Designing a minibinder against RecO

The target is the DNA repair protein RecO from the Patescibacteria group. Its binding site is mostly helical, with strands and loops at the edges, and mixes hydrophobic patches with charged side chains.

Target sequence: MATYRDMGIVLKARGLRGDDRQYVVFTESHGKVSLLAKGTRKIGSKMSPHMGAFGVVDLMVARGRQMDRLAGANLSLSFRRVAASLERTSTVQSLLLAVDSLTRWELPEPRIFELLLEFMTAMDREGTVIDRRPVFNAAMIKLFDVLGFGLEIDVCVGCRQSVDFYGNALNVLRGGIECRNCRSGTALGVMGDTVKVLRFLRRERLSQAGLLRLTDQVRDQVAFIVDVLVTSNLEARFDPLRYMISVNA

The binder has 70 residues and lays two helices across this site.

Starting sequence: EMTEEEQEEFASFQQFILIRMIKYLKMFENSSSNSNDEDVKEFLKFAKRFVKMMKKRYKEMKKEIEEDEE

The two are predicted to dock like this:
């Protein structure tokens, strides 16, 4: 029986028949994996507390013909402040859901593991955090970059000239900013301060995103733009032609 | 091809994002009610159309899932 060890972050868990559980885990070296924990074994009940915490788990996995099995789990890093705050828990769970929804099975991507670790570390910080919403939005922007559908926000996607401060719009289908001269009817107007914030969130560490002071307008526009990008990726996967027609209408 | 369970999870995540978009659009509208900024006006025009489109597509997706379950 082949086994391997890896570090992982649990994205979700669900009950199966009997007392068995399925864990979906994003691993450092093996991508997103599905692991069976047999509920009738003492190993399963010993592992459950480690798999239920917000943190990084040192995993032992037994490869199977039908399904890989969780053979060992030891919580190596815990984010207790996340677990103690409903707001932080909800925000972390939102990113875990997004990673689960947007990633493929067993495709190694250490950058996503590192992003999840950085995000949970930033969400676990004690002390001053002005607003956690930019931390989530920054994580989503970085996730898009890793997944290969990141925004072009430095140059116009139409003419490739540097983007001016005013007159910009996001072209949802092209995945980037169009300057005032290249704007199309399918472009979403974007304030200059919002462009600056999007660049900051993509470039800087997540811990810096939590220190931003944003006007309500900019904060809300950034969040809406991030949600548009999430939706566009999901719709492109579901029915790309119908989505393209709908956006252009 | 997605399984029935995968379709339901996809729909649930879409709904989560749609609710967020509606919330942030309303909040942006409230903070922008007197703006003459052209970029703000163009944002609101497209954003309202986009949300309306996404509500329609969500309803269509849910209908298709329910029909497949029958």
């Amino acid at each position: 029986m082949a086994t391997y060890r890896d570090m992982g972050i649990v994205l979700k868990a669900r009950g199966l028949r009997g007392d068995d559980r399925q864990y979906v885990v994003f691993t450092e070296s093996h991508g997103k994996v599905s692991l069976l924990a047999k509920g009738t074994r003492k190993i399963g009940s010993k592992m459950s507390p480690h798999m239920g915490a917000f943190g990084v788990v040192d995993l032992m996995v037994a490869r199977g013909r039908q399904m890989d099995r969780l053979a060992g789990a030891n919580l190596s890093l815990s984010f207790r402040r996340v677990a103690a705050s409903l707001e932080r828990t909800s925000t972390v769970q939102s990113l875990l859901l997004a990673v689960d929804s947007l990633t493929r099975w067993e495709l190694p991507e250490p950058r996503i593991f590192e992003l999840l670790l950085e995000f949970m570390t930033a969400m676990d910080r004690e002390g001053t955090v002005i607003d956690r919403r930019p931390v989530f939005n920054a994580a989503m922007i970085k996730l898009f970059d890793v997944l290969g559908f990141g925004l072009e926000i430095d140059v116009c996607v139409g003419c490739r000239q540097s983007v001016d401060f005013y007159g910009n719009a996001l072209n949802v289908l092209r995945g980037g900013i169009e300057c005032r001269n290249c704007r199309s009817g399918t472009a979403l107007g974007v304030m200059g301060d919002t462009v600056k914030v999007l660049r900051f969130l993509r470039r800087e560490r997540l811990s810096q995103a939590g220190l931003l002071r944003l006007t309500d307008q900019v904060r809300d526009q950034v969040a809406f733009i991030v949600d548009v990008l999430v939706t566009s990726n999901l719709e492109a996967r579901f029915d790309p032609l119908r989505y393209m027609i709908s956006v252009n209408a | 091809e997605m399984t029935e369970e995968e379709q339901e999870e996809f729909a649930s995540f879409q709904q989560f994002i749609l609710i967020r978009m509606i919330k942030y659009l309303k909040m942006f509208e409230n903070s922008s009610s007197n703006s003459n900024d052209e970029d703000v006006k163009e944002f609101l025009k497209f954003a309202k159309r986009f949300v309306k489109m996404m509500k329609k597509r969500y309803k269509e997706m849910k209908k298709e899932i329910e029909e497949d379950e029958e």

All structures and binding effects described here are computed, and only experiments could confirm them. Each round makes substitutions in the parent, the best design so far, and is judged against it.

Round 1. Phe46Tyr + Phe50Met + Glu64Lys ranks level with the parent, which is retained. Binder Tyr46 keeps target Leu188 but leaves Thr186 and Ala187, while Met50 touches target Leu188 as well as Val228. Lys64 replaces a salt bridge to target Arg242 with a meeting of like charges, a cost that appears to be small or offset.

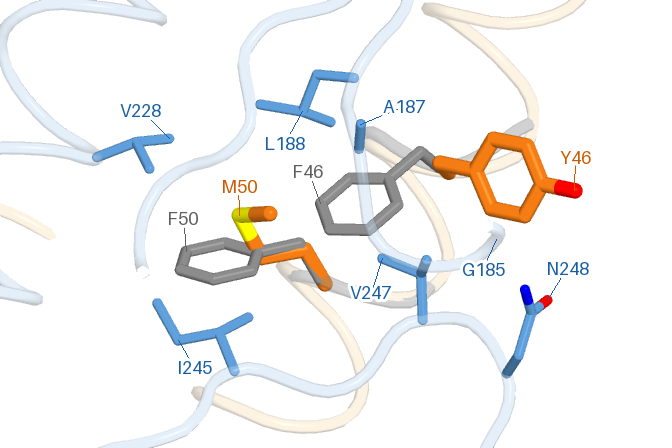
Phe46Tyr and Phe50Met near target Ala187, Leu188 and Val228, with old side chains gray, new ones orange and target residues blue. The close-ups each come from a single predicted structure, whose polar contacts are dashed; some don't hold up in repeat predictions, and the text doesn't count them.

Round 2. Ala47Met + Met53Lys + Met54Gln ranks higher and becomes the parent. Binder Met47 offers target Phe224 a larger nonpolar side chain. Gln54 still lies against target Thr231, and its amide forms a hydrogen bond to Glu235 that methionine could not. Lys53 gives up packing with target Tyr243, Ser246 and Val247. The changes at 47 and 54 plausibly outweigh that loss, although neither is tested alone.

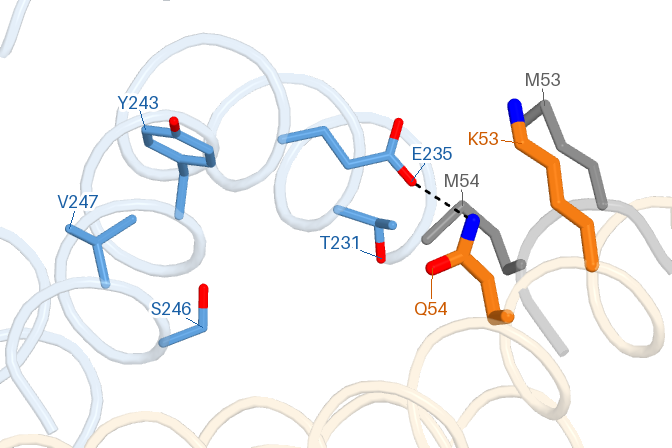
Met54Gln and Met53Lys with target Thr231, Glu235, Tyr243, Ser246 and Val247.

Round 3. With Phe46Met + Met47Phe + Gln54Tyr, predicted affinity falls sharply. In the parent, binder Phe46 and Met47 share target Phe224, and Gln54 hydrogen-bonds to target Glu235. The variant cannot be placed reliably, so its contacts are unknown. Relocating one aromatic ring and adding another may spoil the fit of the second helix.

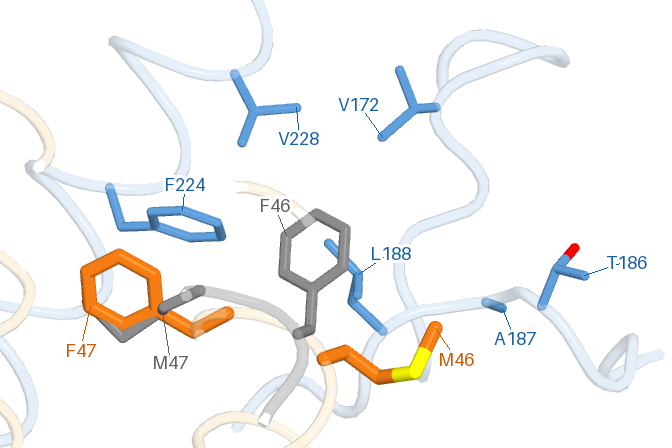
Phe46Met and Met47Phe with target Leu188, Phe224 and Val228.

Round 4. Phe16Leu + Ile17Thr + Glu60Ala scores far below the parent. Binder Phe16 rested against target Ser94 and Phe136, whereas leucine only grazes Leu97. Thr17 still meets target Asp227 and Val230, but is smaller and more polar. Binder Arg20 also loses target Phe136 and Asn137. Since Glu60 made little contact, weaker packing along the first helix is the likelier cause.

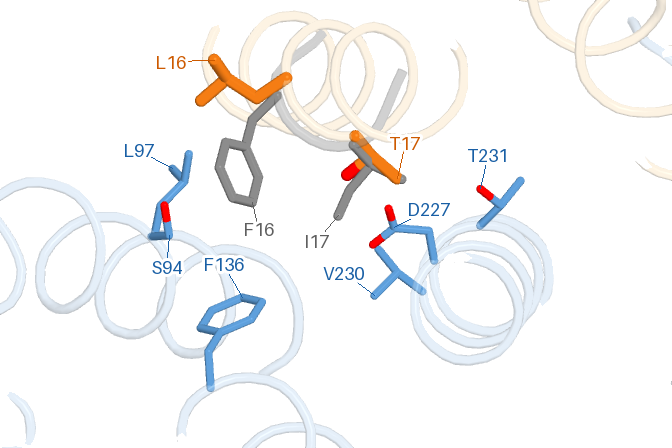
Ile17Thr and Phe16Leu among target Ser94, Leu97, Phe136, Asp227 and Val230.

Round 5. Glu9Thr + Phe50Tyr + Arg57Phe is expected to help, and all three are carried forward. Binder Thr9 trades a salt bridge with target Lys12 for a hydrogen bond, removes a negative charge beside target Asp100, and gains a backbone hydrogen bond with Ser101. Tyr50 preserves the ring's packing and adds a hydrogen bond to target Thr231. Phe57 gives up a salt bridge to target Glu235, but reaches Phe238 and no longer holds a positive charge near Arg242. Relief of repulsion and added packing may both contribute.

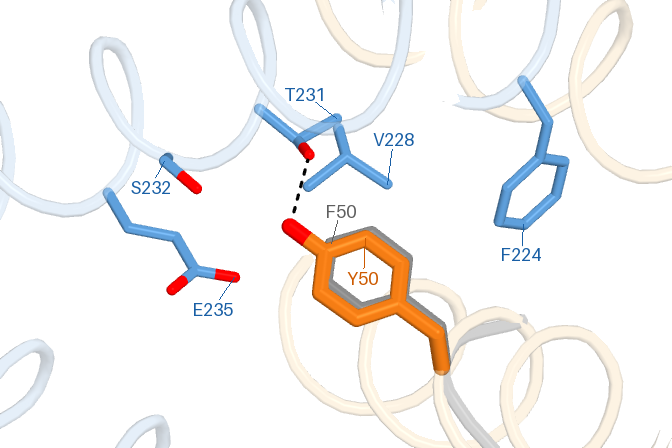
Phe50Tyr beside target Phe224, Val228 and Thr231.

Round 6. Phe13Lys + Phe28Met + Glu42Asp ranks far lower, and no dependable binding arrangement emerges. The parent's Phe13 occupies a largely hydrophobic pocket that includes target Leu97, Leu102, Val230 and Leu234. Burying a lysine charge there is the probable difficulty. The other substitutions may add to it, since binder Phe28 lay against target Gln217 and Asp220, and binder Glu42 against target Leu188.

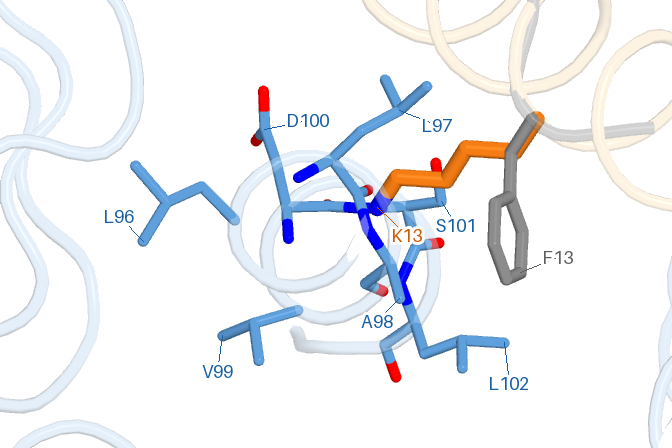
Phe13Lys overlaid on the parent's pose, near target Leu97, Ala98, Ser101 and Leu102.

Round 7. Glu5Ile + Glu6Asp + Phe46Asp is expected to hurt. Binder Ile5 loses the salt bridges to target Lys12 and Arg14, while Asp6 pairs with that lysine in place of a hydrogen bond to target Trp105. Asp46 retains target Leu188 but no longer covers Phe224 or Val228. A short, charged side chain probably suits that nonpolar patch poorly.

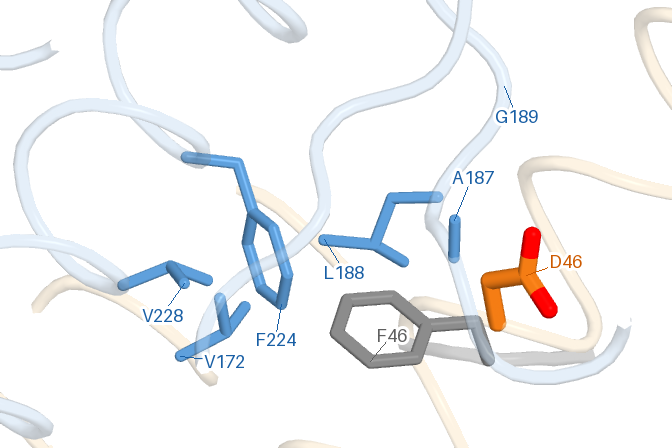
Phe46Asp with target Leu188, Phe224 and Val228.

Round 8. For Phe10Tyr + Arg20Asn + Met61Leu, predicted affinity falls. Binder Tyr10 and Leu61 maintain the earlier packing, and the tyrosine adds a hydrogen bond to the backbone of target Leu234. The larger change is at binder position 20. Arginine touched target Phe136, hydrogen-bonded to Asn137 and formed a salt bridge with Asp227, whereas asparagine scarcely reaches Asp227, which may explain the decline.

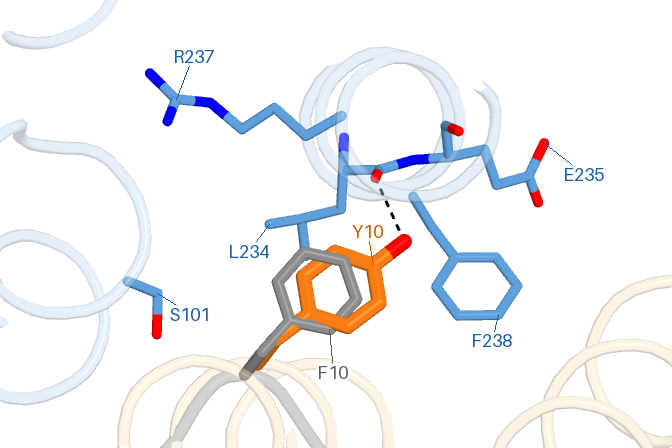
Phe10Tyr beside target Leu234, Arg237 and Phe238.

Round 9. Phe13Leu + Arg20Ser + Glu38Gly scores about the same, so the parent stays. Binder Leu13 keeps the hydrophobic pocket's contacts except target Leu102. Ser20 lacks the salt bridge but hydrogen-bonds to target Arg133 and Asp227, perhaps compensating as asparagine did not. Binder position 38 has no lasting contact in either form.

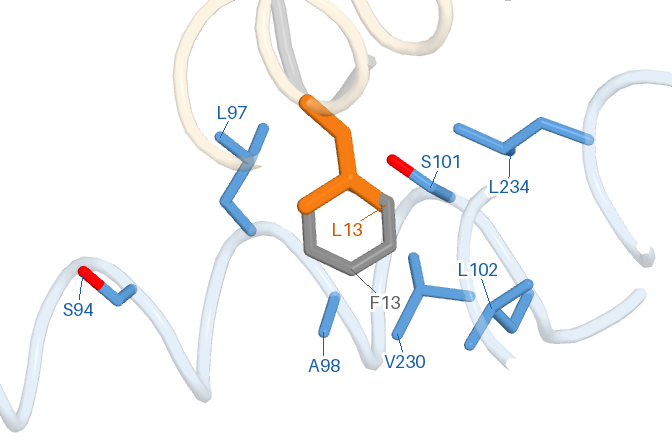
Phe13Leu among target Leu97, Leu102, Val230 and Leu234.

Round 10. Phe13Leu + Tyr24Ser + Asn34Lys leaves predicted affinity essentially unchanged and is not adopted. Here binder Leu13 reaches all of phenylalanine's partners. Ser24 only brushes target Asp220 and Ala223, where tyrosine had packed, and binder loop position 34 remains free of the target. The aromatic rings at 13 and 24 thus seem dispensable in this combination.

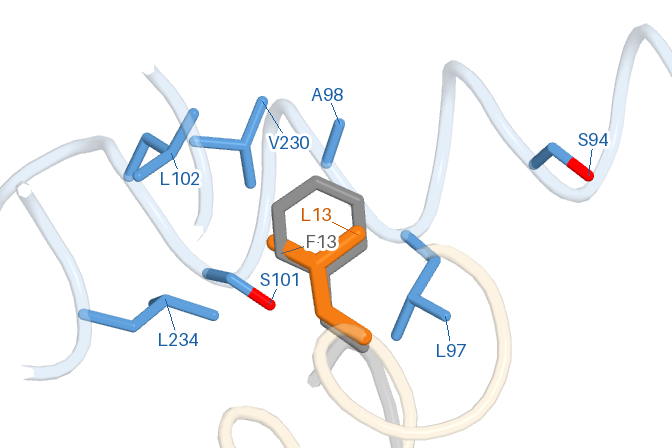
Phe13Leu with target Ala98, Ser101, Leu102 and Val230.

Round 11. Ser12Arg + Glu42Ala + Lys53Glu ranks alongside the parent, which is kept. Binder Arg12 touches target Leu97 as serine did, and Ala42 largely withdraws from target Leu188. Glu53 loses the salt bridge that Lys53 makes to target Glu235 in this parent. These lost contacts appear to contribute little.

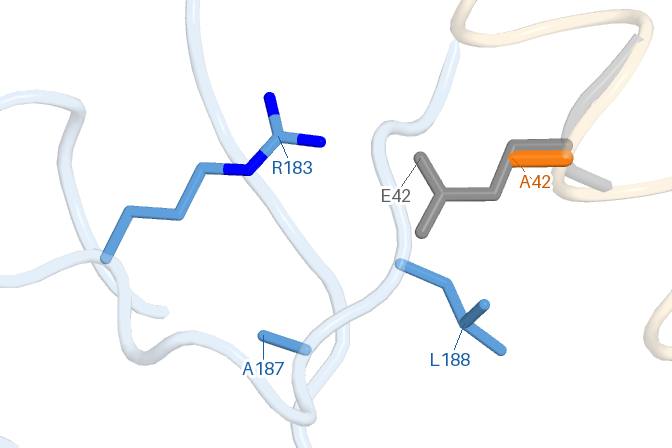
Glu42Ala near target Arg183, Ala187 and Leu188.

Round 12. Met21Thr + Asp39Glu + Glu64Asn is expected to hurt greatly. Binder Met21 spanned target Phe224, Asp227 and Val228; threonine hydrogen-bonds to Asp227 but loses Val228. Binder Tyr50 also stops packing against target Thr231. Glu39 preserves the salt bridge to target Arg183, while Asn64 loses the one to target Arg242. Because that loss was tolerated in round 1, reduced hydrophobic bulk at 21 is the stronger suspect.

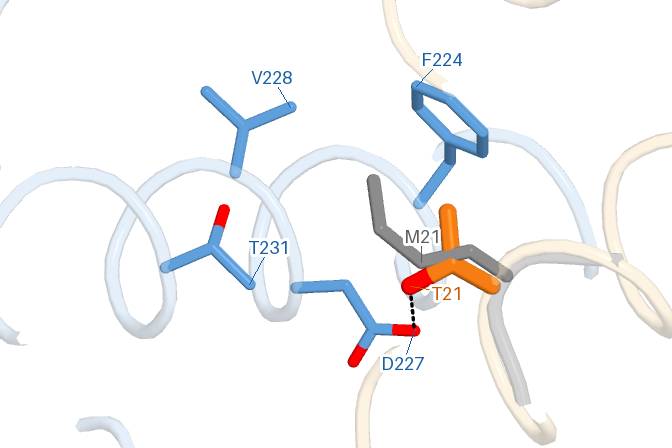
Met21Thr with target Phe224, Asp227, Val228 and Thr231.

Round 13. Ser32Phe + Glu60Gln + Met61Val scores on a par with the parent and is set aside. Binder Phe32 loses serine's hydrogen bond to target Gln217. Gln60 exchanges a salt bridge with target Arg242 for a hydrogen bond, and joins Val61 against target Phe238. Modest gains and losses may cancel.

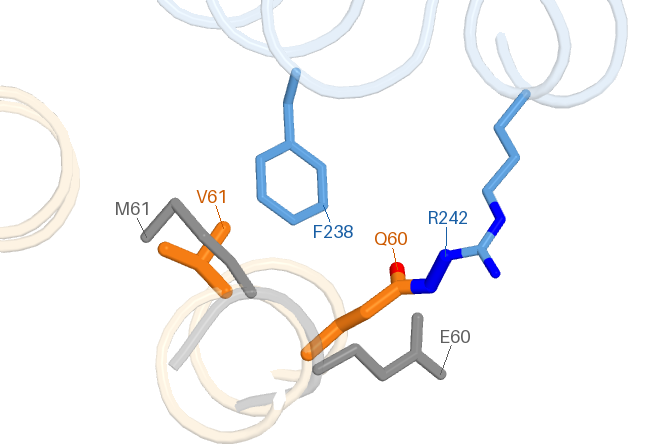
Glu60Gln and Met61Val beside target Phe238 and Arg242.

Round 14. Tyr24Met + Glu42His + Glu64Leu ranks lower. Binder Met24 keeps target Ala223 but loses Asp220, His42 leaves target Leu188, and Leu64 touches target Phe238 without pairing with Arg242. Each position has been changed before without a net penalty, so the contacts do not single out a cause.

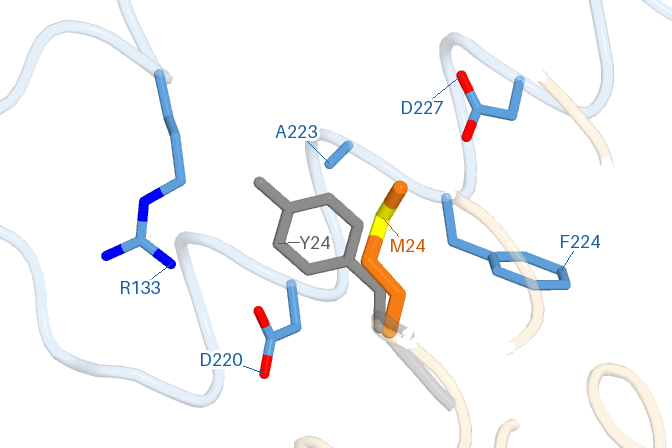
Tyr24Met near target Arg133, Asp220 and Ala223.

Round 15. Glu5Ser + Phe16Tyr + Tyr24Arg scores below the parent. Binder Ser5 replaces the salt bridges to target Lys12 and Arg14 with a hydrogen bond to Lys12. Tyr16 retains its packing and adds a hydrogen bond to target Ser94. Arg24 pairs with target Asp220 but approaches the positively charged Arg133, and binder Met27 and Phe28 each lose an interaction with that aspartate. These costs may exceed the value of the new polar contacts.

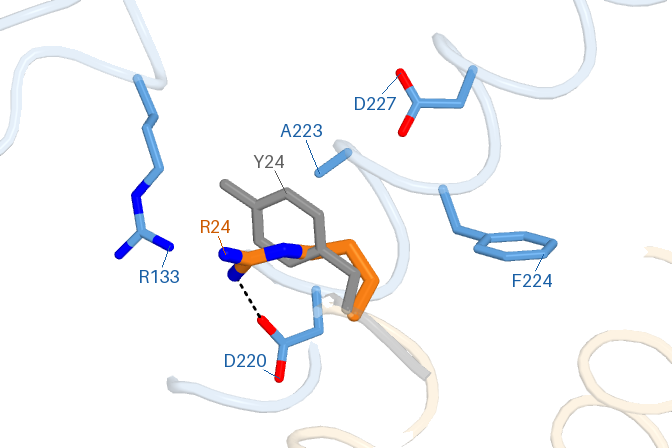
Tyr24Arg with target Arg133, Asp220 and Ala223.

The best design is the product of round 5, which ranks higher than the start and carries Glu9Thr + Ala47Met + Phe50Tyr + Met53Lys + Met54Gln + Arg57Phe. Its interface is predicted with confidence.

Final sequence: EMTEEEQETFASFQQFILIRMIKYLKMFENSSSNSNDEDVKEFLKFMKRYVKKQKKFYKEMKKEIEEDEE

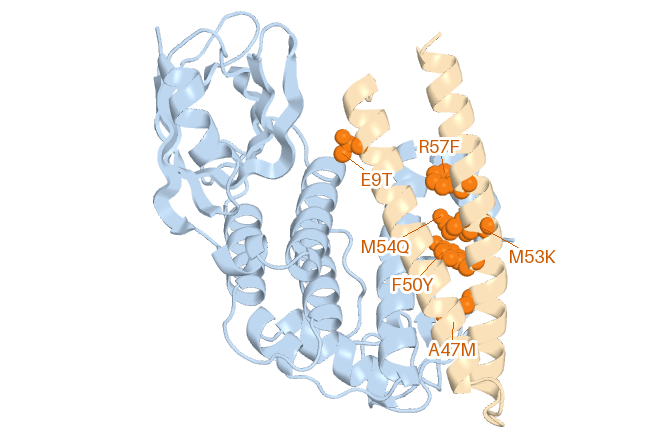
The final complex, with the target pale blue, the binder pale orange and side chains that differ from the start as orange spheres.

Because substitutions were made in groups, preferences at single positions remain inferences. On the binder's first helix, the predictions favor a hydrophobic face: phenylalanine or leucine at 13 for the pocket around target Leu97 and Val230, followed by Phe16, Ile17 and Met21. On the second, they favor an aromatic ring at 46, methionine at 47 and tyrosine at 50 around target Phe224, with Phe57 against target Phe238.

Around this core, the favored polar groups are glutamate at binder position 5 for target Lys12 and Arg14, neutral threonine at 9 beside target Asp100, arginine or serine at 20 to engage target Asp227, and glutamine at 54 for target Glu235. Binder positions 12, 32, 53 and 60 appear more permissive. The predictions argue against charges at 13 or 46, small polar side chains at 17 or 21, and trading established hydrophobic packing for a new hydrogen bond.